# A nanobody against a MoaD/ThiS family protein

The nanobody covers a patch on a MoaD/ThiS family protein from the Asgard group where the edge of a β-strand runs beside a helix. Glutamates and polar backbone groups flank a small hydrophobic surface between the two.

Target sequence: MKVTFSFKGSIFGQKEDLEFNFKEQTTVLEAFRLLIQEIPSLKPLIFEGENSLRSDILVMVNQTDVIAMGLLDSPLKEGQEITVLPLAHGGG

Starting nanobody: QVQLQESGGGLVQAGGSLRLSCAASGRTSRIRTMGWFRQAPGKEREFVATISWSGVSTYYTDSVKGRFTISRDNAKNTVYLQMNSLKPDDTAVYYCAATHTYLPGPPSPSDLDYWGQGTQVTVSS

A model of the two together, with the target as the first chain:
Amino acid sequence: MKVTFSFKGSIFGQKEDLEFNFKEQTTVLEAFRLLIQEIPSLKPLIFEGENSLRSDILVMVNQTDVIAMGLLDSPLKEGQEITVLPLAHGGG
Amino acid sequence: QVQLQESGGGLVQAGGSLRLSCAASGRTSRIRTMGWFRQAPGKEREFVATISWSGVSTYYTDSVKGRFTISRDNAKNTVYLQMNSLKPDDTAVYYCAATHTYLPGPPSPSDLDYWGQGTQVTVSS
């Protein structure tokens, strides 16, 4: 299934969307693990711990904040976009 | 557009080795996956090996595991397939392929956007 990462913010260093073809039943968290495997520089910008994402970012899937809703273990679907952006707290 | 050029094919005796090369040219900055497929006469094109742009993720079809190694040189936009312990069943046209998508796991031919012309590998007994 094709899933796209879209980064909104120059701190991520990604000028273009990144497309992955994941296996069926791949979860949001697993998708981020595969992402940082390919682009290790993103790990400190996205992950706070082994199974936790940073609290100073917003991760949207199908207009849902998956961090706030506790949906990191939810499976992705064909054609979904994962949007990642920094939260506006003045910390950079 | 991306152009792919294979080299390194030829005739080799069973148990021997060959190293295939695939040089990418054109708009290569968005390539995320490169790899090798092969097609024997009368058979469908089959997956051999892929490597991600970072070099971290590699995948092999079961029949070549332990004998073939895929690698890359980003400075040359080139992917290599080191083929050791060659068998007559490895005889095929080997195609380089590439796409703009990260492919975790074994791909099908439809997952690749760009293809080379192929290089013949013949393994004699």

Numbering is sequential along each chain, rather than following an antibody scheme. All structures and binding effects here are computed estimates, and none has been measured.

The target's strand supplies E19, F20, N21 and F22, and its helix supplies L34, Q37 and E38. At the start, the binder's CDR3 lies along the strand, with Y102 pairing backbone to backbone with E19 and N21. The CDR2 serines hydrogen-bond to the helix, while R30 and R32 of CDR1 form salt bridges with the target's loop residue E16.

## Round 1: D111H

The first substitution tested, D111H, helps predicted binding. The binder's D111, in CDR3, hydrogen-bonds to the target's N21; histidine keeps that bond and also rests against N21. The benefit may come less from that contact than from removing a negative charge near a glutamate-rich surface. This design becomes the current lead.

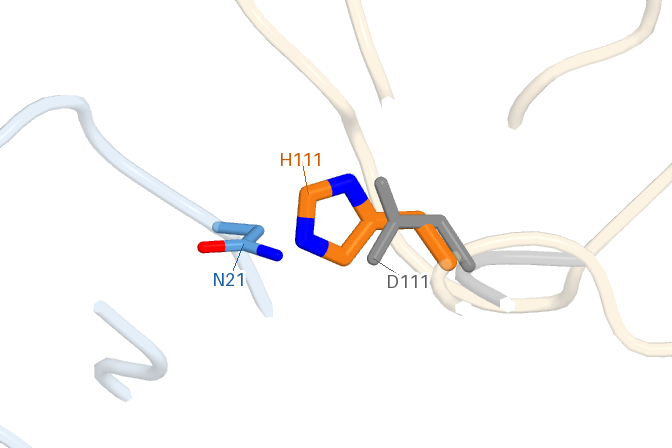
D111H beside N21, with the old side chain in gray, the new one in orange and the target residue in blue. Dashes in these pictures mark polar contacts in a single prediction; the text counts only contacts that most of the models share.

## Round 2: R32D+Y102R

Against the current lead, R32D+Y102R is a large predicted loss. In the lead, R32 no longer holds a steady target contact, whereas Y102 pairs with the strand and packs against the target's F20 and E38. The variant cannot be placed reliably on the target, so the damage cannot be assigned to either substitution.

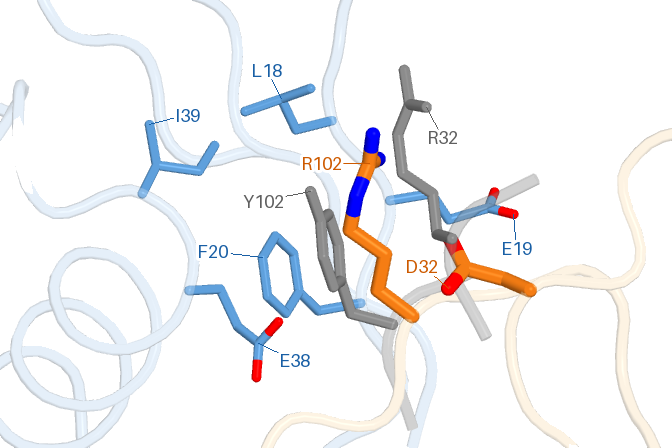
R32D+Y102R, shown with target residues L18, E19, F20, E38 and I39.

## Round 3: G105E

With G105E, modelled binding diminishes. The binder's G105 has no persistent contact, and glutamate there reaches the target's K23, lying against it and hydrogen-bonding to its backbone. R30 also gains packing on E16. However, P104 loses F20 and H111 loses its bond to N21, so the new contacts seem to cost the loop its fit on the strand. The lead stands.

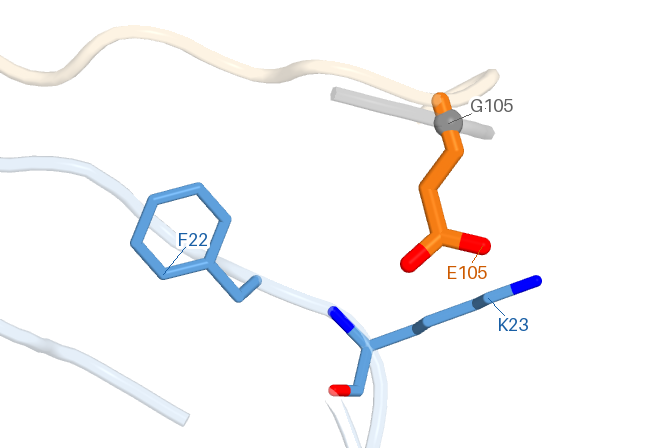
G105E, shown with target residues F22 and K23.

## Round 4: R32W

Introduced into the current lead, R32W is predicted to loosen binding drastically. No dependable binding pose emerges, even though the arginine makes no steady contact in the lead. Contacts do not explain this; perhaps R32 supports the binder's loops or offsets the target's negative charge.

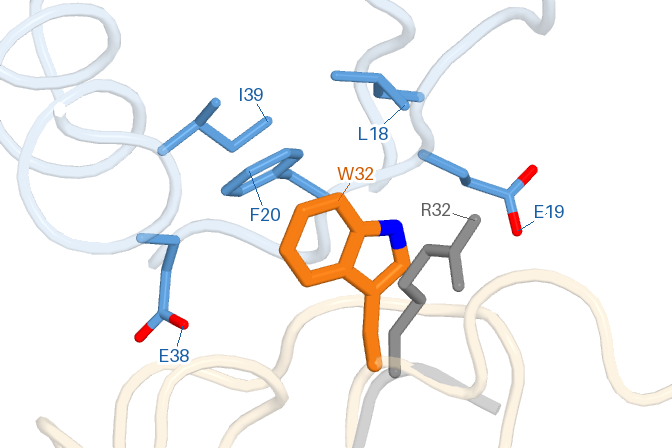
R32W, shown with target residues L18, E19, F20, E38 and I39.

## Round 5: V56L+P104M

For V56L+P104M, the computed verdict is much improved binding. In CDR2, leucine sits against the target's Q37 as valine does. In CDR3, methionine keeps proline's contacts with F20, F22 and L34, extends to E38, and adds a backbone hydrogen bond with N21.

Proline has no backbone NH to donate, so replacing it plausibly extends the strand pairing while a flexible side chain fills the hydrophobic patch. The contacts change most at 104, but the substitutions are not separated here. Both enter the current lead.

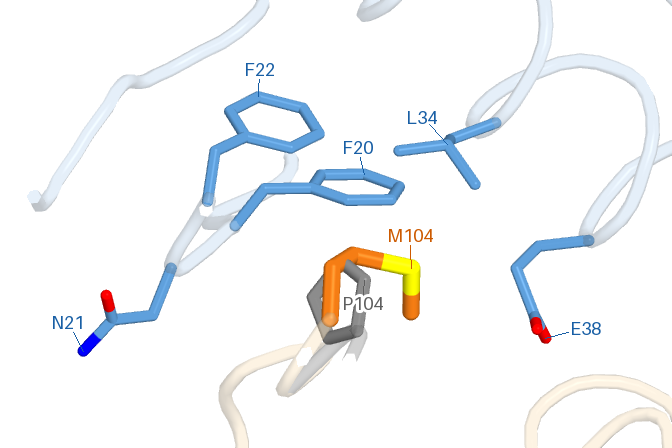
P104M, shown with target residues F20, N21, F22, L34 and E38.

## Round 6: Y102K

For the Y102K variant, predicted binding deteriorates severely. Tyrosine joins the strand through its backbone and packs against the target's F20 and E38; with lysine, the complex has no trustworthy pose. A positive charge might seem to suit E38, but a flexible charged chain apparently cannot replace the ring.

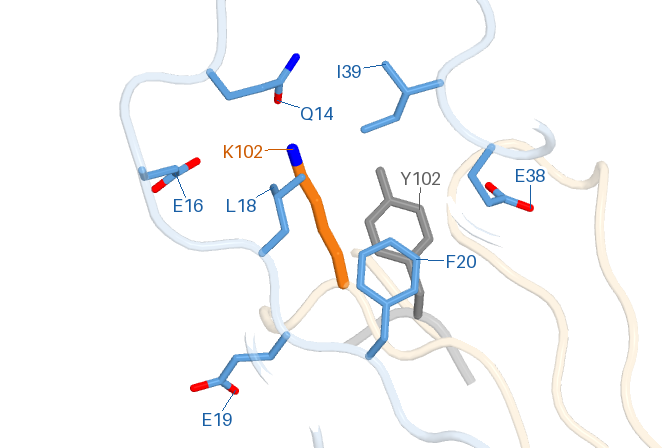
Y102K, shown with target residues Q14, E16, L18, E19, F20, E38 and I39.

## Round 7: Y102N

Testing Y102N shows that it hurts predicted binding. Asparagine preserves the backbone pairing with the target's E19 and N21, still touches F20, and adds a hydrogen bond to the E19 backbone. It no longer reaches E38, and the extra bond presumably cannot repay the loss of tyrosine's broad packing surface. Tyrosine stays.

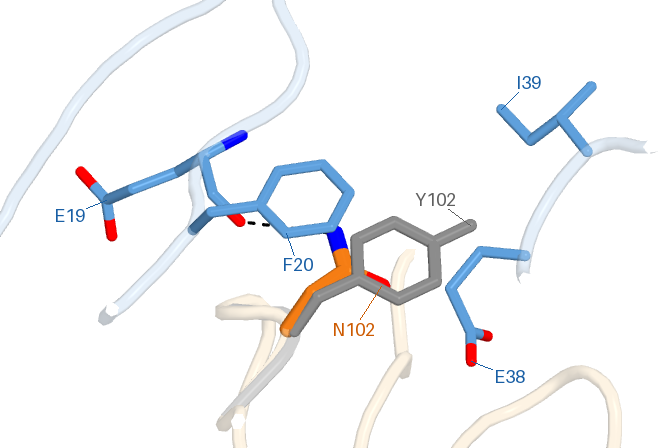
Y102N, shown with target residues E19, F20, E38 and I39.

## Round 8: H111N

Compared with the current lead, H111N is a wash in the prediction. Histidine hydrogen-bonds to the target's N21, whereas asparagine only grazes it, and the binder's R32 regains its salt bridge with E16. The bond from 111 looks dispensable, consistent with the idea that shedding aspartate's charge matters more. The lead keeps histidine.

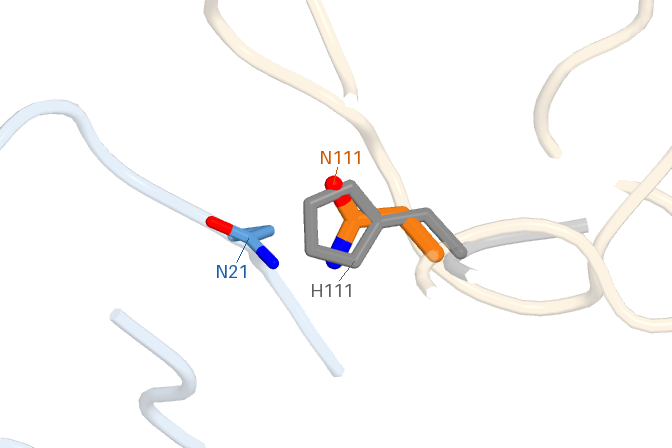
H111N, shown with target residue N21.

## Round 9: Y102Q+L103N

With Y102Q+L103N, expected binding is greatly diminished. Glutamine retains tyrosine's backbone pairing and its contacts with the target's F20 and E38, and asparagine lies against N21 as leucine does. The contact pattern therefore offers no explanation. Polar amides may bury less favorably than the ring and leucine, though their separate shares are unknown.

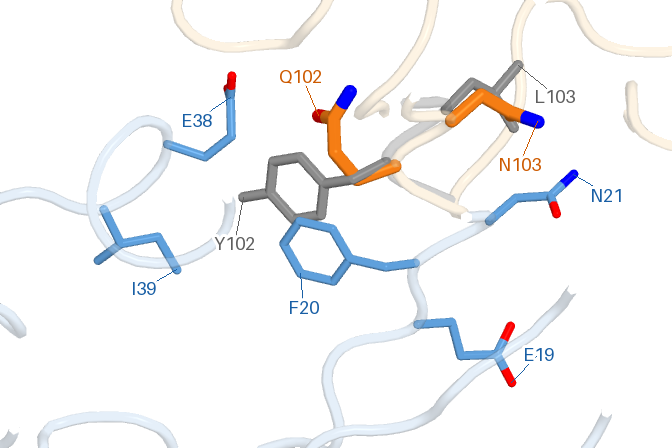
Y102Q+L103N, shown with target residues E19, F20, N21, E38 and I39.

## Round 10: R30E+L103A

Built into the current lead, R30E+L103A loosens modelled binding. Reversing the charge at 30 removes the packing and salt bridge with the target's E16, and alanine at 103 only brushes N21. The binder's H100 gains a hydrogen bond to E19 and Y102 picks up L18, evidently without compensating. Either substitution could be responsible.

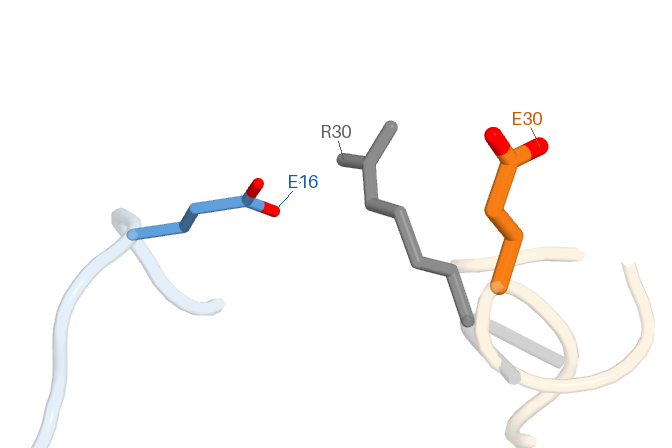
R30E, shown with target residue E16.

## Round 11: L56N+M104I

The prediction for L56N+M104I is essentially unchanged binding. Asparagine stays against the target's Q37 and adds hydrogen bonds to it, involving the backbone on each side. Isoleucine keeps F20, F22, L34 and the backbone bond with N21, trading packing on E38 for packing on N21. Both positions seem to allow some latitude, unless opposing effects cancel. The lead is retained.

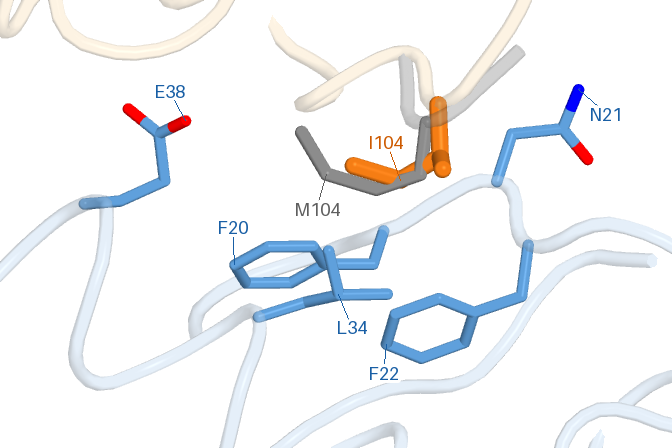
M104I, shown with target residues F20, N21, F22, L34 and E38.

## Round 12: M104V+H111D

For the M104V+H111D variant, binding is predicted to deteriorate. Valine touches the target's F22 and L34 but loses F20, E38 and the backbone bond with N21, while the binder's L56 slides from Q37 to P40. Aspartate still hydrogen-bonds to N21 but restores the negative charge. Thinner packing and that charge could both contribute.

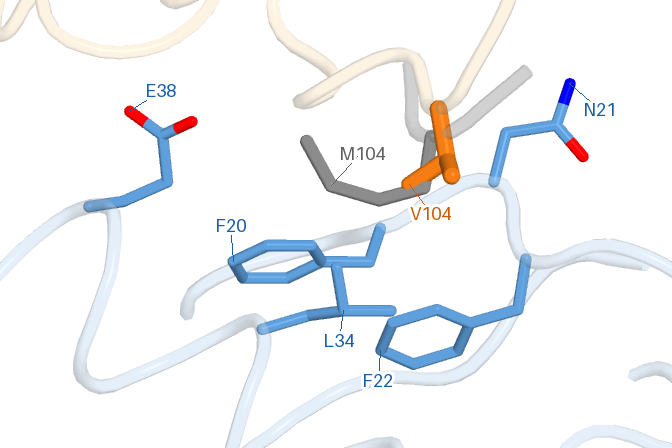
M104V, shown with target residues F20, N21, F22, L34 and E38.

## Round 13: L56I

On evaluation, L56I neither helps nor hurts predicted binding. Isoleucine keeps leucine's contact with the target's Q37 and adds P40, while the binder's S54 stops packing against E38. The exact shape of this side chain appears to matter little, and leucine remains in the lead.

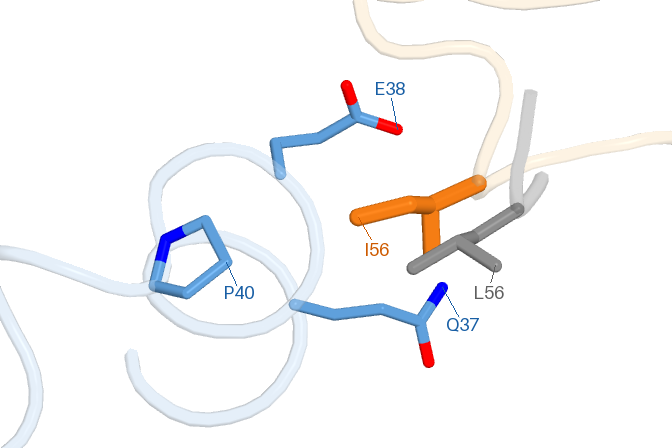
L56I, shown with target residues Q37, E38 and P40.

## Round 14: L56G+L103G

Relative to the current lead, L56G+L103G is a heavy computed loss. Position 56 lets go of the target's Q37, position 103 scarcely meets N21, and H111 loses its bond to N21. New backbone bonds from G105 to N21 and contact between Y102 and L18 do not rescue it. The glycines remove packing surface and probably make both loops more flexible, but their effects cannot be separated.

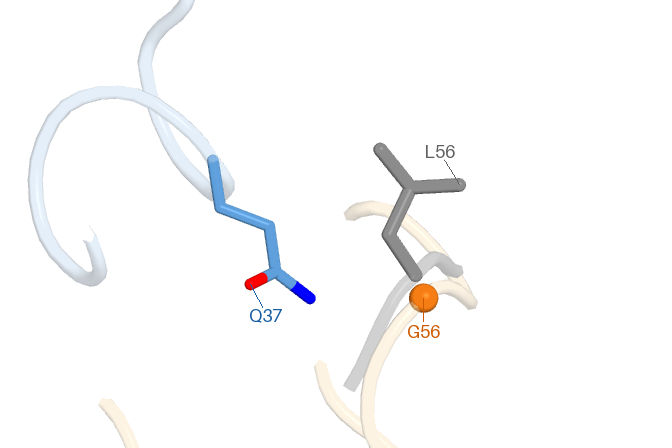
L56G, shown with target residue Q37.

## Round 15: L56A+Y102N

With L56A+Y102N, predicted binding diminishes. Alanine still contacts the target's Q37, although the binder's S57 loses its hydrogen bond to E38. N102 behaves as in round 7, keeping the strand pairing and F20, bonding to the E19 backbone and giving up E38. Since Y102N is unfavorable alone, this says little about alanine at 56.

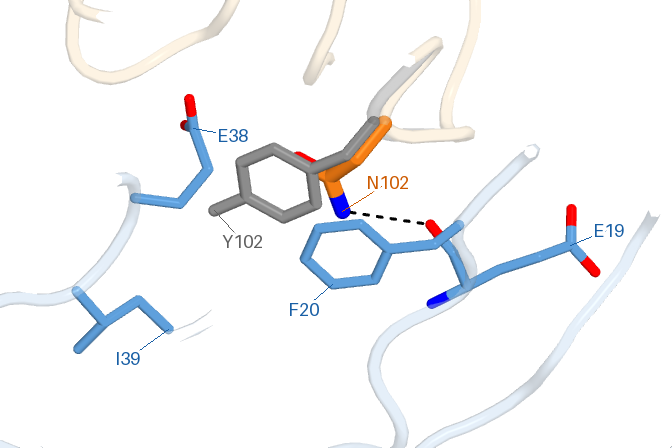
Y102N, shown with target residues E19, F20, E38 and I39.

## Round 16: S54W+T101H

Placed in the current lead, S54W+T101H is expected to loosen binding sharply. In the lead, S54 hydrogen-bonds to and packs against the target's E38, while T101 bonds to E19 and nestles against E19, F20 and N21. The variant has no reliable docked arrangement. Both substitutions put a ring where a small hydroxyl side chain fits closely, so crowding at either site is plausible.

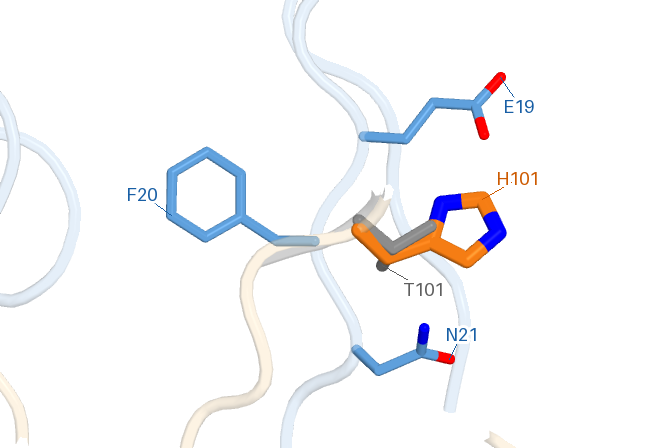
T101H, shown with target residues E19, F20 and N21.

## Round 17: S52D+P106V

For S52D+P106V, the modelled result is greatly weakened binding. S52 hydrogen-bonds to the target's E38, and aspartate instead presses a like charge against it. Valine at 106 loses proline's faint contact with K23. Packing of S54 on E38 and L56 on Q37 disappears, although R32 bridges to E16 and Y102 gains L18. Repulsion at E38 is the likeliest cause, but P106V may contribute.

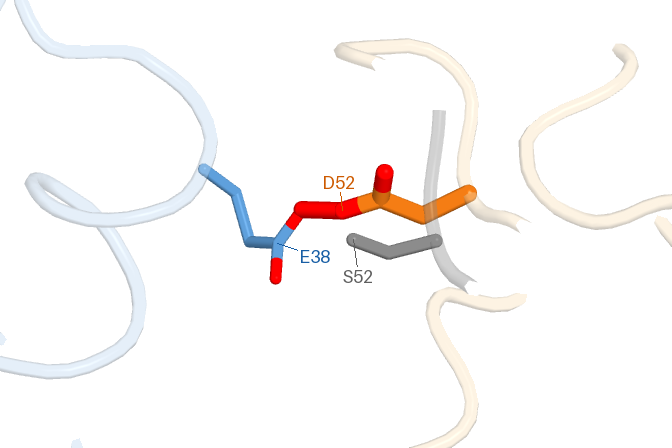
S52D, shown with target residue E38.

## Round 18: M104V

For M104V alone, predicted binding deteriorates. This time valine keeps the backbone bond with the target's N21, along with F22 and L34, but again misses F20 and E38. The binder's L56 shifts from Q37 to P40, and S54 loses its packing on E38. Because isoleucine reaches F20 and is tolerated in round 11, valine is probably just too short to fill the patch.

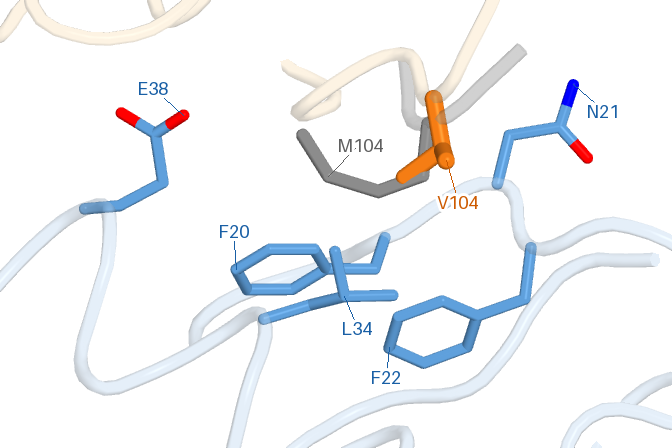
M104V, shown with target residues F20, N21, F22, L34 and E38.

## Round 19: G105E

Evaluated on the current lead, G105E helps predicted binding. Where glycine only skims the target's K23, glutamate packs against F22 and K23 and hydrogen-bonds to N21 and the M1 backbone. The binder's W53 gains a backbone bond to E38, while S57 loses its bond to E38 and H111 its bond to N21.

The same substitution is unfavorable in round 3, before V56L+P104M. There, P104 loses F20; here, M104 holds it, which suggests that a better anchored loop can accommodate the glutamate. G105E is carried forward.

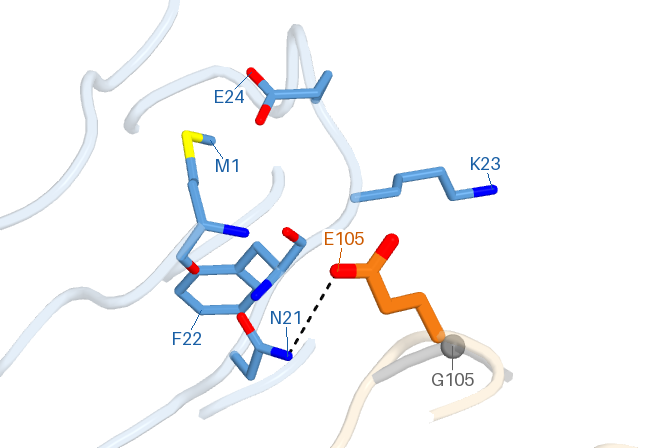
G105E, shown with target residues M1, N21, F22, K23 and E24.

## What the target wants from a binder

The best design overall is V56L+P104M+G105E+D111H. It has a confidently modelled interface and is predicted to bind far better than the starting nanobody.

Final sequence: QVQLQESGGGLVQAGGSLRLSCAASGRTSRIRTMGWFRQAPGKEREFVATISWSGLSTYYTDSVKGRFTISRDNAKNTVYLQMNSLKPDDTAVYYCAATHTYLMEPPSPSHLDYWGQGTQVTVSS

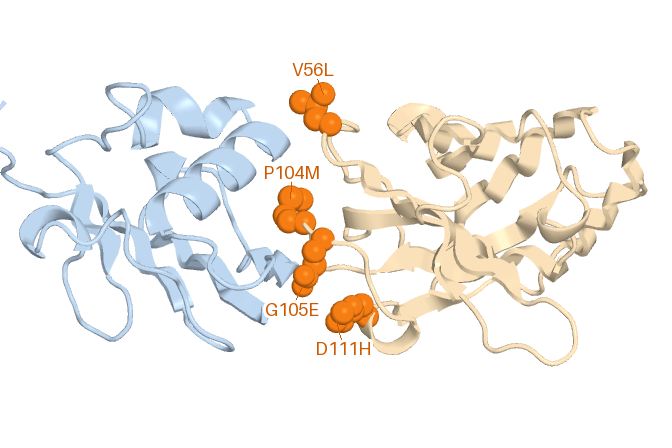
The final complex, with the target in pale blue, the binder in pale orange and side chains that differ from the start as orange spheres.

The predictions favor a CDR3 that pairs with the target's strand at E19 and N21 and covers the neighboring hydrophobic patch. Binder position 102 prefers tyrosine to every replacement tried. Position 104 wants a backbone NH and a hydrophobic side chain long enough to reach F20 as well as F22 and L34: methionine, or probably isoleucine. With M104 and L56 present, glutamate is favored at 105, and a neutral residue seems preferable at 111. T101 and L103 are worth keeping, although they are only tested in pairs.

On the helix, the models favor small hydrogen-bonding side chains at binder positions 52 and 54 for E38, and a medium-sized residue at 56 against Q37. In CDR1, they support keeping R30 opposite E16, and retaining R32 despite its intermittent contact.

The changes to avoid, by these predictions, are acids facing E38 or E16, lysine or small polar residues at 102, valine at 104 and tryptophan at 32. Rings at 54 and 101 together, or glycines at 56 and 103 together, are also strongly disfavored.